Nanobody variants against a bacterial CoA-binding domain

The nanobody covers a surface made mostly of loops, with one strand residue and a few helical ones, where leucine, valine and proline side chains lie among lysines. This surface belongs to a bacterial CoA-binding domain-containing protein. All structures and binding outcomes here come from computed models of the complex, not from measurements.

Target sequence: MERNKLIAVVGVSENPDKTGFKIFTDLLRAGFKVVAIGIRSGTVAGKPIYKSLKDLPVKPDMILTVVPPAGTDKIVDDAIYLGIKEVWMQPGSQSETAVQKAKAAEMKVTESGCFMLIHGIW

Starting nanobody: QVQLVESGGGLVQAGGSLRLSCAASGLTFRDSLMAWFRRAPGKEREFVAAIFVLYDVTYYADSVKGRFTISRDHAKNTVSLQMNSLRPEDTAVYYCAAVELRPGLEPPSESSYDYWGQGTRVTVSA

Modelled complex:
């Protein structure tokens, strides 16, 4: 994965005990370009949390889902509408429906494997 | 008030390099989209490069990819355009543009930007 790509981490909150917070902050520390999507407004590491992909000022190259499968379904619908070209579904966030929709829209789909482990961050 | 001040323009031979700078004041630099546009004689102003400062995400017109690099300096509130392998067709007045972040910005679109500098002239001789 090129570090020039913008990754939208979906499932971020201000709670440091949550996986979304940990993934977001560890990606940022590792030099990745990241933007945070979550249910509530807030900030993490000085970066705003946006409530929706549509609220982003810049279109991400990839979505990294850290939400339950139903959340992945919804975010993939938005990603397709906005023309986002890649989704990586973290363990626990996979949805068979979302995979089929994303592939039908010609998105690159990663439906297994942990992004953090594969890139040597964890 | 917001001010954008360009510098670094001049005359250079084809194949050469120039570095343009744009100093920004009066806006929240980290929370901005900044860009370079250019206008060649007799032509409409065209997009060159842009950067989302907070995210360090960059965009380039096809005509300049691989030759031009946009970058930012948080300490100086400046963006720079490094122009390498310059060609006579790069001759233009180069303008710095900026906007504070909001949803759905389109970096190549002039209508995305609220603030404009005075321009700096770049002449590339054969």
């Amino acid at each position: 994965m090129e570090r020039n790509k913008l990754i939208a981490v979906v499932g971020v909150s201000e709670n440091p005990d949550k996986t979304g917070f940990k993934i977001f902050t560890d990606l940022l520390r590792a030099g990745f370009k990241v933007v945070a999507i979550g249910i509530r407004s807030g900030t993490v590491a000085g970066k705003p949390i946006y409530k929706s992909l549509k609220d982003l000022p810049v279109k991400p190259d990839m979505i990294l889902t850290v939400v339950p499968p139903a959340g992945t379904d919804k975010i993939v619908d938005d990603a397709i509408y906005l023309g986002i070209k890649e989704v990586w579904m973290q363990p626990g966030s996979q949805s068979e429906t979302a995979v089929q929709k994303a592939k039908a829209a010609e998105m690159k789909v990663t439906e297994s494997g942990c992004f953090m482990l594969i890139h040597g961050i964890w | 008030q917001v001010q954008l001040v360009e510098s670094g323009g001049g005359l250079v031979q084809a194949g050469g390099s120039l570095r343009l700078s744009c100093a920004a004041s009066g806006l929240t630099f980290r929370d901005s989209l900044m860009a370079w546009f250019r206008r060649a004689p007799g032509k409409e102003r065209e997009f060159v490069a842009a950067i989302f400062v907070l995210y360090d995400v960059t965009y380039y017109a096809d005509s300049v990819k691989g030759r031009f690099t946009i970058s930012r300096d948080h300490a100086k509130n400046t963006v720079s355009l490094q122009m390498n392998s310059l060609r006579p067709e790069d001759t233009a007045v180069y303008y710095c543009a900026a906007v504070e972040l909001r949803p759905g910005l389109e970096p190549p679109s002039e209508s995305s930007y609220d603030y404009w500098g005075q321009g700096t002239r770049v002449t590339v001789s054969a």

Residues are numbered sequentially along each chain, not by an antibody scheme. Each variant is made from, and compared with, the working design, meaning the best so far. Edited residues always belong to the nanobody.

Q: Asp56 in CDR2 has a salt bridge and a backbone hydrogen bond with the target's Lys33. Where does changing aspartate 56 to leucine leave the design?

A: Behind the working design in predicted binding. The variant cannot be placed reliably on the target. Leucine has no charge to pair with the lysine, which may explain the loss.

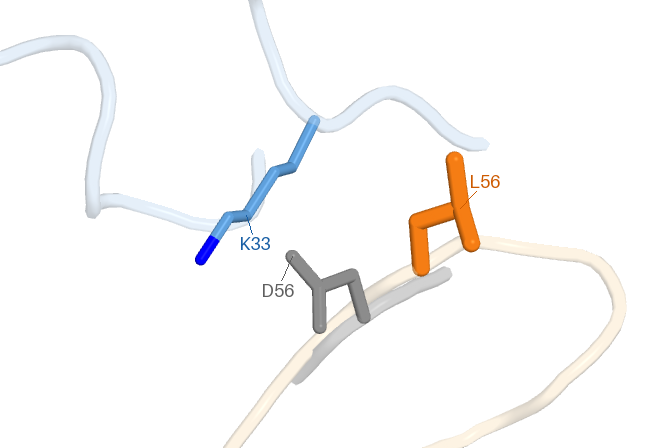
Aspartate 56 to leucine beside the target's Lys33, with the old side chain gray, the new one orange and target residues blue. The close-ups each come from a single predicted structure, whose polar contacts are dashed; a bond that most other predictions lack is treated as absent in the text.

Q: Phe52 in CDR2 rests against the target's Pro57 and Val58, while Arg102 in CDR3 grazes Pro57. How does phenylalanine 52 to tyrosine, with arginine 102 to tyrosine, affect complex formation?

A: It is predicted to be disfavoured. No dependable binding arrangement emerges, and neither edit can be blamed separately.

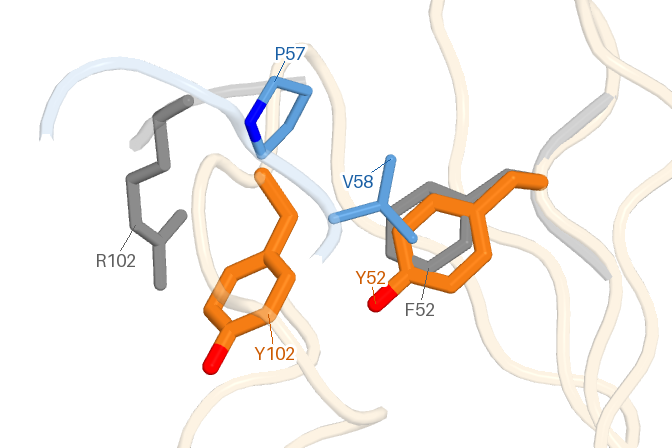
Phenylalanine 52 to tyrosine and arginine 102 to tyrosine, overlaid on the earlier pose near the target's Pro57 and Val58.

Q: Gly104 in CDR3 shares a backbone-to-backbone hydrogen bond with the target's Leu56. Briefly, what does glycine 104 to methionine do for binding?

A: It is predicted to improve it greatly, and the edit is carried forward. Met104 makes the same hydrogen bond, so the contacts alone do not explain the gain. Methionine may restrain a loop that glycine leaves flexible, while offering a nonpolar side chain to the nearby surface.

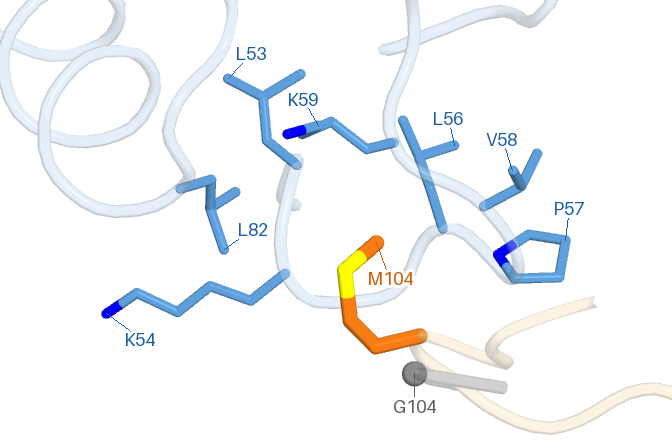
Glycine 104 to methionine among target residues including Lys54, Leu56, Pro57 and Val58.

Q: Leu101 in CDR3 leans on the target's Pro57. Does leucine 101 to glutamate make a stronger or weaker binder?

A: A much weaker one, by prediction, with no trustworthy placement on the target. A charged carboxylate is probably a poor substitute for leucine against the nonpolar proline ring.

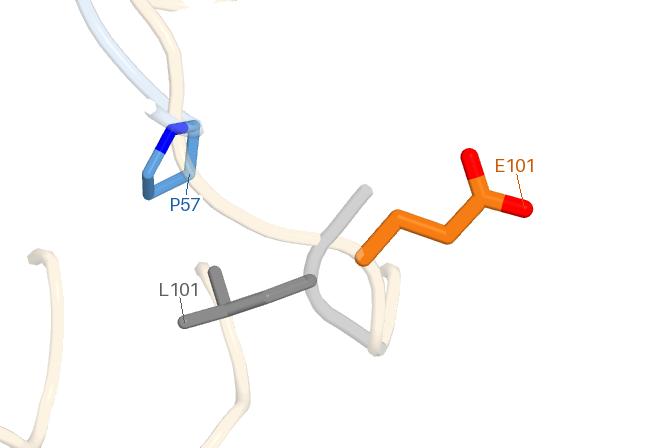
Leucine 101 to glutamate, overlaid on the earlier pose beside the target's Pro57.

Q: The backbone of Leu105 in CDR3 hydrogen-bonds to that of the target's Pro57. Would skipping leucine 105 to phenylalanine mean missing a better binder?

A: No, predicted binding declines sharply, and the new contacts are uncertain. Phenylalanine could form the same backbone bond, but its rigid ring may disturb the loop shape that positions it.

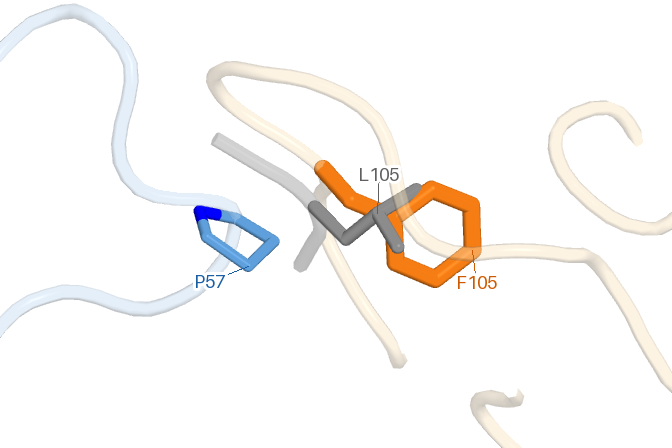
Leucine 105 to phenylalanine beside the target's Pro57.

Q: In CDR3, Pro103 sits against the target's Asp55, and Met104 bonds to the target's Leu56 backbone. Is proline 103 to isoleucine, with methionine 104 to tyrosine, predicted to give the better binder?

A: No, it is predicted to be far worse, and the modelled complex is unreliable. Losing proline's rigidity or adding an aromatic ring could each be responsible.

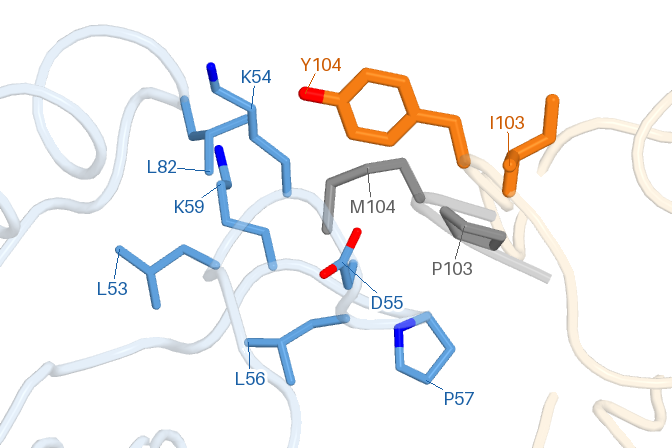
Proline 103 to isoleucine and methionine 104 to tyrosine, overlaid on the earlier pose near the target's Lys54, Asp55 and Leu56.

Q: Tyr55 in CDR2 touches the target's Val35 and hydrogen-bonds to its Tyr50, while Ser112 in CDR3 has no consistent target contact. Where does a variant with tyrosine 55 to phenylalanine and serine 112 to threonine stand?

A: Ahead of the working design in predicted binding, so both edits are kept. Phe55 loses the hydrogen bond but lies against the target's Val35 and Pro57, and Thr112 still has no lasting contact. This nonpolar patch may suit a side chain without a hydroxyl, although the two edits are not tested apart.

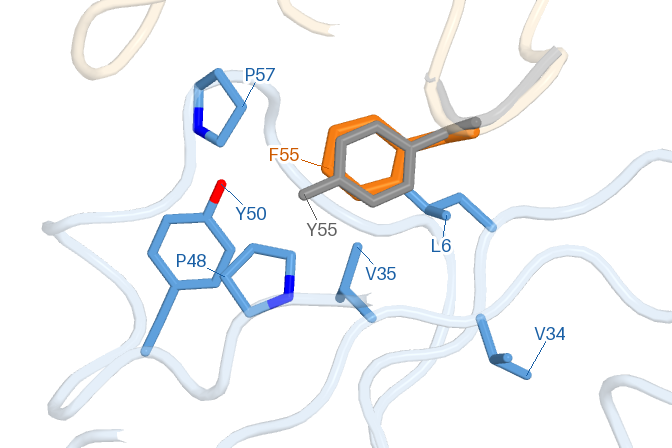
Tyrosine 55 to phenylalanine near the target's Val35, Pro48, Tyr50 and Pro57.

Q: Phe52 rests on the target's Pro57 and Val58. Met104 now nestles against the target's Leu56 and Val58, with backbone bonds to Leu56 and Pro57. What is expected of phenylalanine 52 to tyrosine with methionine 104 to phenylalanine?

A: Complex formation is predicted to be strongly disfavoured. Tyr52 keeps the packing and adds a hydrogen bond to the target's Pro57 backbone. Phe104 shifts onto the target's Lys54 and Leu82, retaining only the Leu56 backbone bond. The ring may pull CDR3 out of its close fit, but the tyrosine could also contribute.

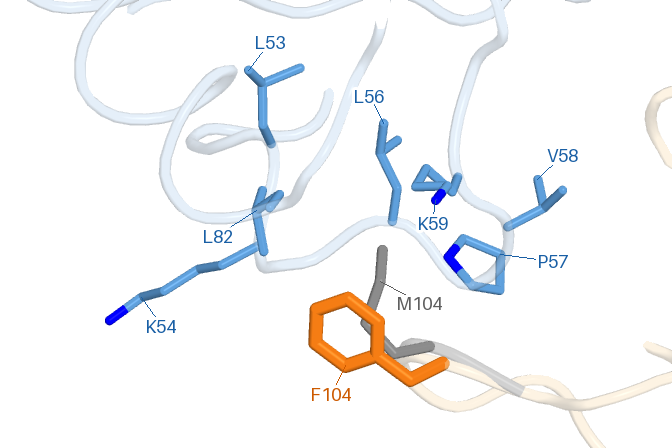
Methionine 104 to phenylalanine among the target's Lys54, Leu56, Pro57, Val58 and Leu82.

Q: Again, Phe52 covers the target's Pro57 and Val58, and Met104 holds its Leu56 to Val58 stretch. In short, what do phenylalanine 52 to glutamine and methionine 104 to tryptophan do to binding?

A: They are predicted to impair it severely, leaving no credible pose. Glutamine brings polarity to a nonpolar contact and tryptophan adds considerable bulk, so either might be the cause.

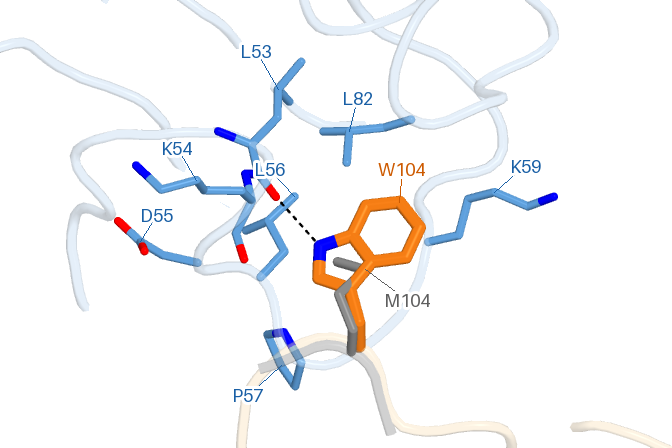
Methionine 104 to tryptophan near the target's Lys54, Leu56, Pro57 and Leu82.

Q: The nanobody's Val57, in CDR2, contacts the target's Leu6 and Lys33. Would valine 57 to methionine give a stronger or weaker binder?

A: Neither, as predicted binding is comparable, and valine stays. Met57 touches the same two residues, suggesting that extra length is tolerated but adds nothing useful.

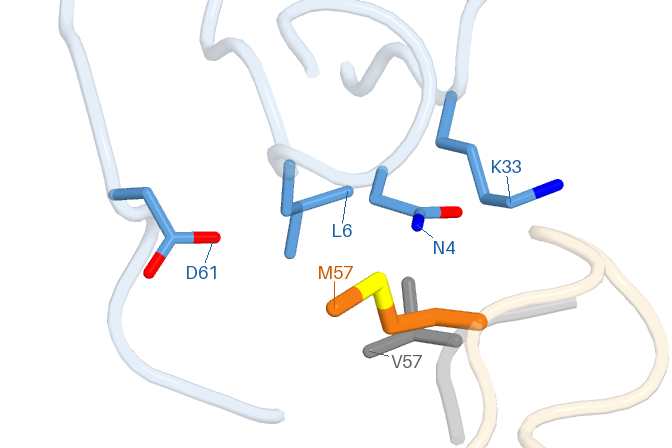
Valine 57 to methionine with the target's Asn4, Leu6, Lys33 and Asp61.

Q: Asp56 still has its salt bridge and backbone hydrogen bond with the target's Lys33. Would leaving out aspartate 56 to asparagine pass over a better binder?

A: No, computed binding falls steeply, and the variant finds no convincing position. Asparagine is close to aspartate in size but neutral. Together with the leucine result, this suggests that the negative charge matters in this working design.

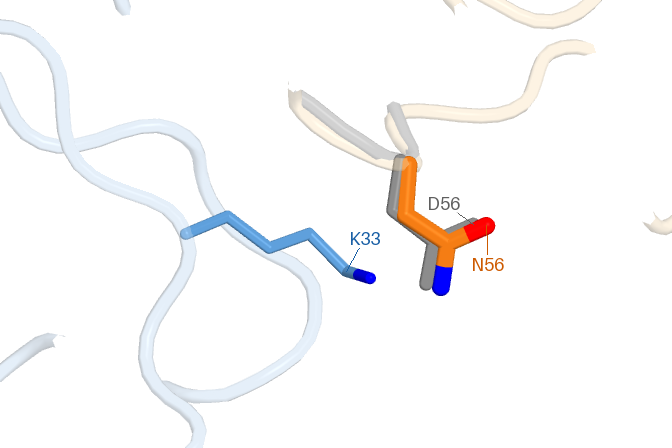
Aspartate 56 to asparagine, overlaid on the earlier pose beside the target's Lys33.

Q: Pro103 lies against the target's Asp55. Is the proline 103 to arginine variant predicted to be the better binder?

A: No, it is predicted to be much worse, with contacts too uncertain to describe. Arginine could in principle pair with the aspartate, but proline's hold on the shape of CDR3 probably matters more.

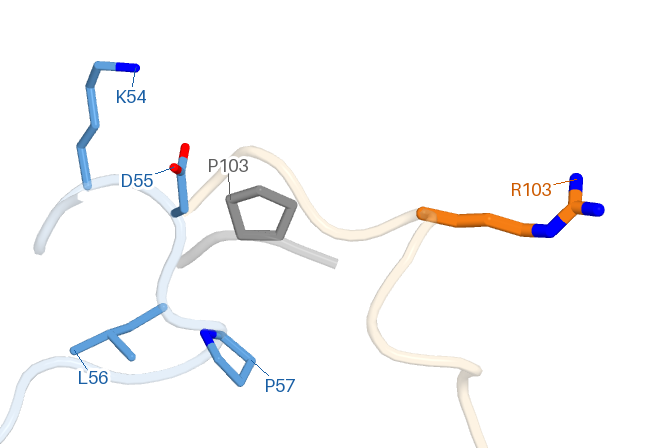
Proline 103 to arginine, overlaid on the earlier pose by the target's Lys54, Asp55, Leu56 and Pro57.

Q: Phe55 meets the target's Val35 and Pro57, and Arg102 only brushes Pro57. Where do phenylalanine 55 to tryptophan and arginine 102 to leucine put the variant?

A: Far behind the working design in the predictions, without a reliable pose. Tryptophan may be too large for the site, though losing the arginine could matter too.

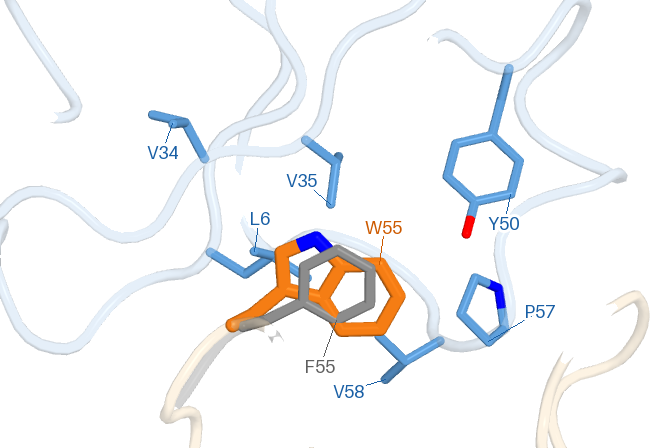
Phenylalanine 55 to tryptophan, overlaid on the earlier pose near the target's Val35, Tyr50 and Pro57.

Q: With Phe55 against the target's Val35 and Pro57, how does phenylalanine 55 to isoleucine affect complex formation?

A: It is predicted to be favoured, and isoleucine joins the working design. Ile55 settles against the target's Pro48, and contacts shift elsewhere. The nanobody's Thr58 gains a backbone hydrogen bond with the target's Lys33, Met104 reaches the target's Lys59, and framework Arg72 comes near the target's like-charged Lys47. The nanobody's Leu54 loses its packing and backbone bond with Lys47, and Asp56 loses its salt bridge. The smaller, branched side chain may allow a better overall seating that outweighs these costs.

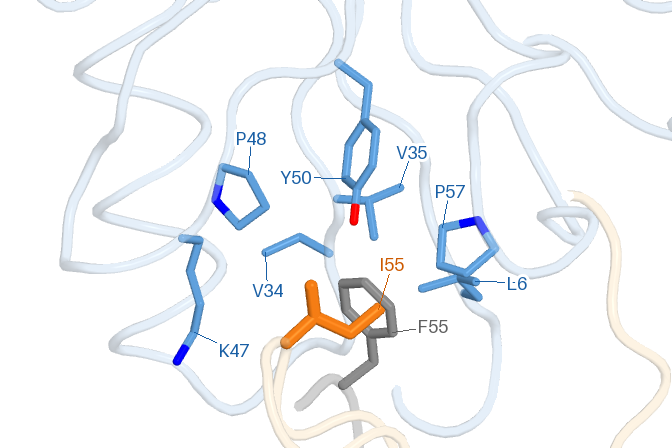
Phenylalanine 55 to isoleucine among the target's Val35, Lys47, Pro48 and Pro57.

Q: Ile55 rests on the target's Pro48, and Pro103 now only skims the target from Lys54 to Pro57. Briefly, how do isoleucine 55 to methionine and proline 103 to valine affect binding?

A: They are predicted to impair it badly, and no well-defined complex results. Every variant that replaces Pro103 fares poorly, which points to loop shape, but methionine's share here is unknown.

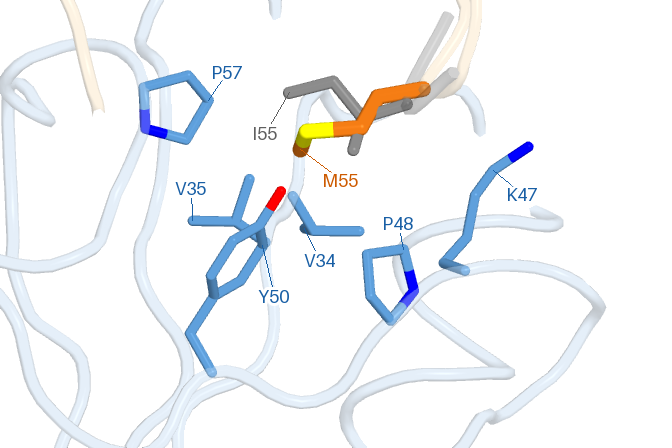
Isoleucine 55 to methionine, overlaid on the earlier pose near the target's Val35, Pro48 and Tyr50.

Q: Phe52 still lies on the target's Pro57 and Val58. Would phenylalanine 52 to valine make the binder stronger or weaker?

A: Neither, since modelled binding is about the same, and phenylalanine stays. Val52 makes only glancing contact with those residues, while Ile55 gains contact with the target's Val35, which may compensate.

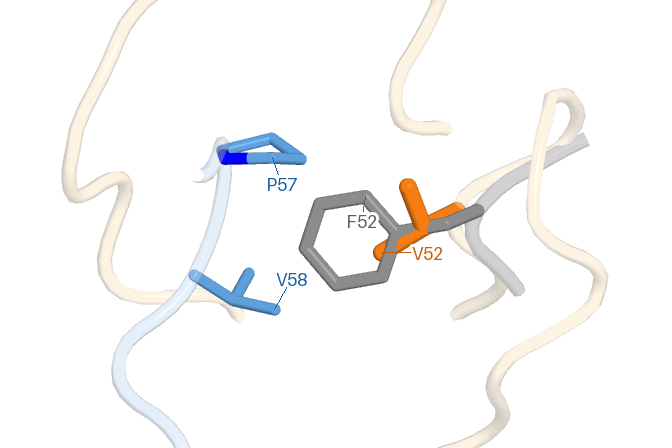
Phenylalanine 52 to valine beside the target's Pro57 and Val58.

The best design overall carries tyrosine 55 to isoleucine, glycine 104 to methionine and serine 112 to threonine. It is predicted to bind far better than the start, and its interface is modelled with confidence.

Final nanobody: QVQLVESGGGLVQAGGSLRLSCAASGLTFRDSLMAWFRRAPGKEREFVAAIFVLIDVTYYADSVKGRFTISRDHAKNTVSLQMNSLRPEDTAVYYCAAVELRPMLEPPSESTYDYWGQGTRVTVSA

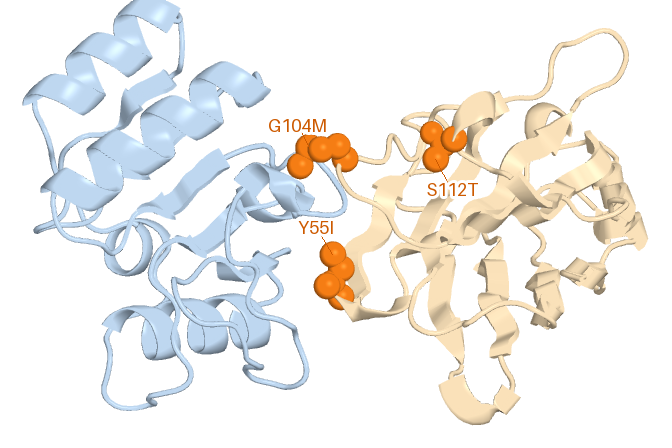
The whole final complex, with the target pale blue, the nanobody pale orange and side chains that differ from the start as orange spheres.

The predictions favor a CDR3 that pairs its backbone with the target's Leu56 and Pro57 through nanobody positions 104 and 105. Flexible, nonpolar methionine at 104 gives the largest gain and ends up against the target's Lys54, Leu56, Val58 and Lys59. Around it, the models favor keeping leucine at 101 and 105 and proline at 103, while the nanobody's Pro107 adds contact with the target's Val58.

In CDR2, they favor a compact nonpolar residue at 55, with isoleucine joining the nanobody's Leu54 against the target's Pro48. Position 52 accepts phenylalanine or valine, and 57 accepts valine or methionine. Aspartate is the safest choice at 56, although its replacements are tested only where the working design still has the salt bridge.

The predictions argue against glutamate at 101, arginine at 103 and phenylalanine at 105. Aromatic residues at 104, polar residues at 52, tryptophan or methionine at 55 and replacements for Arg102 also call for caution, with less certainty because each appears only alongside another edit.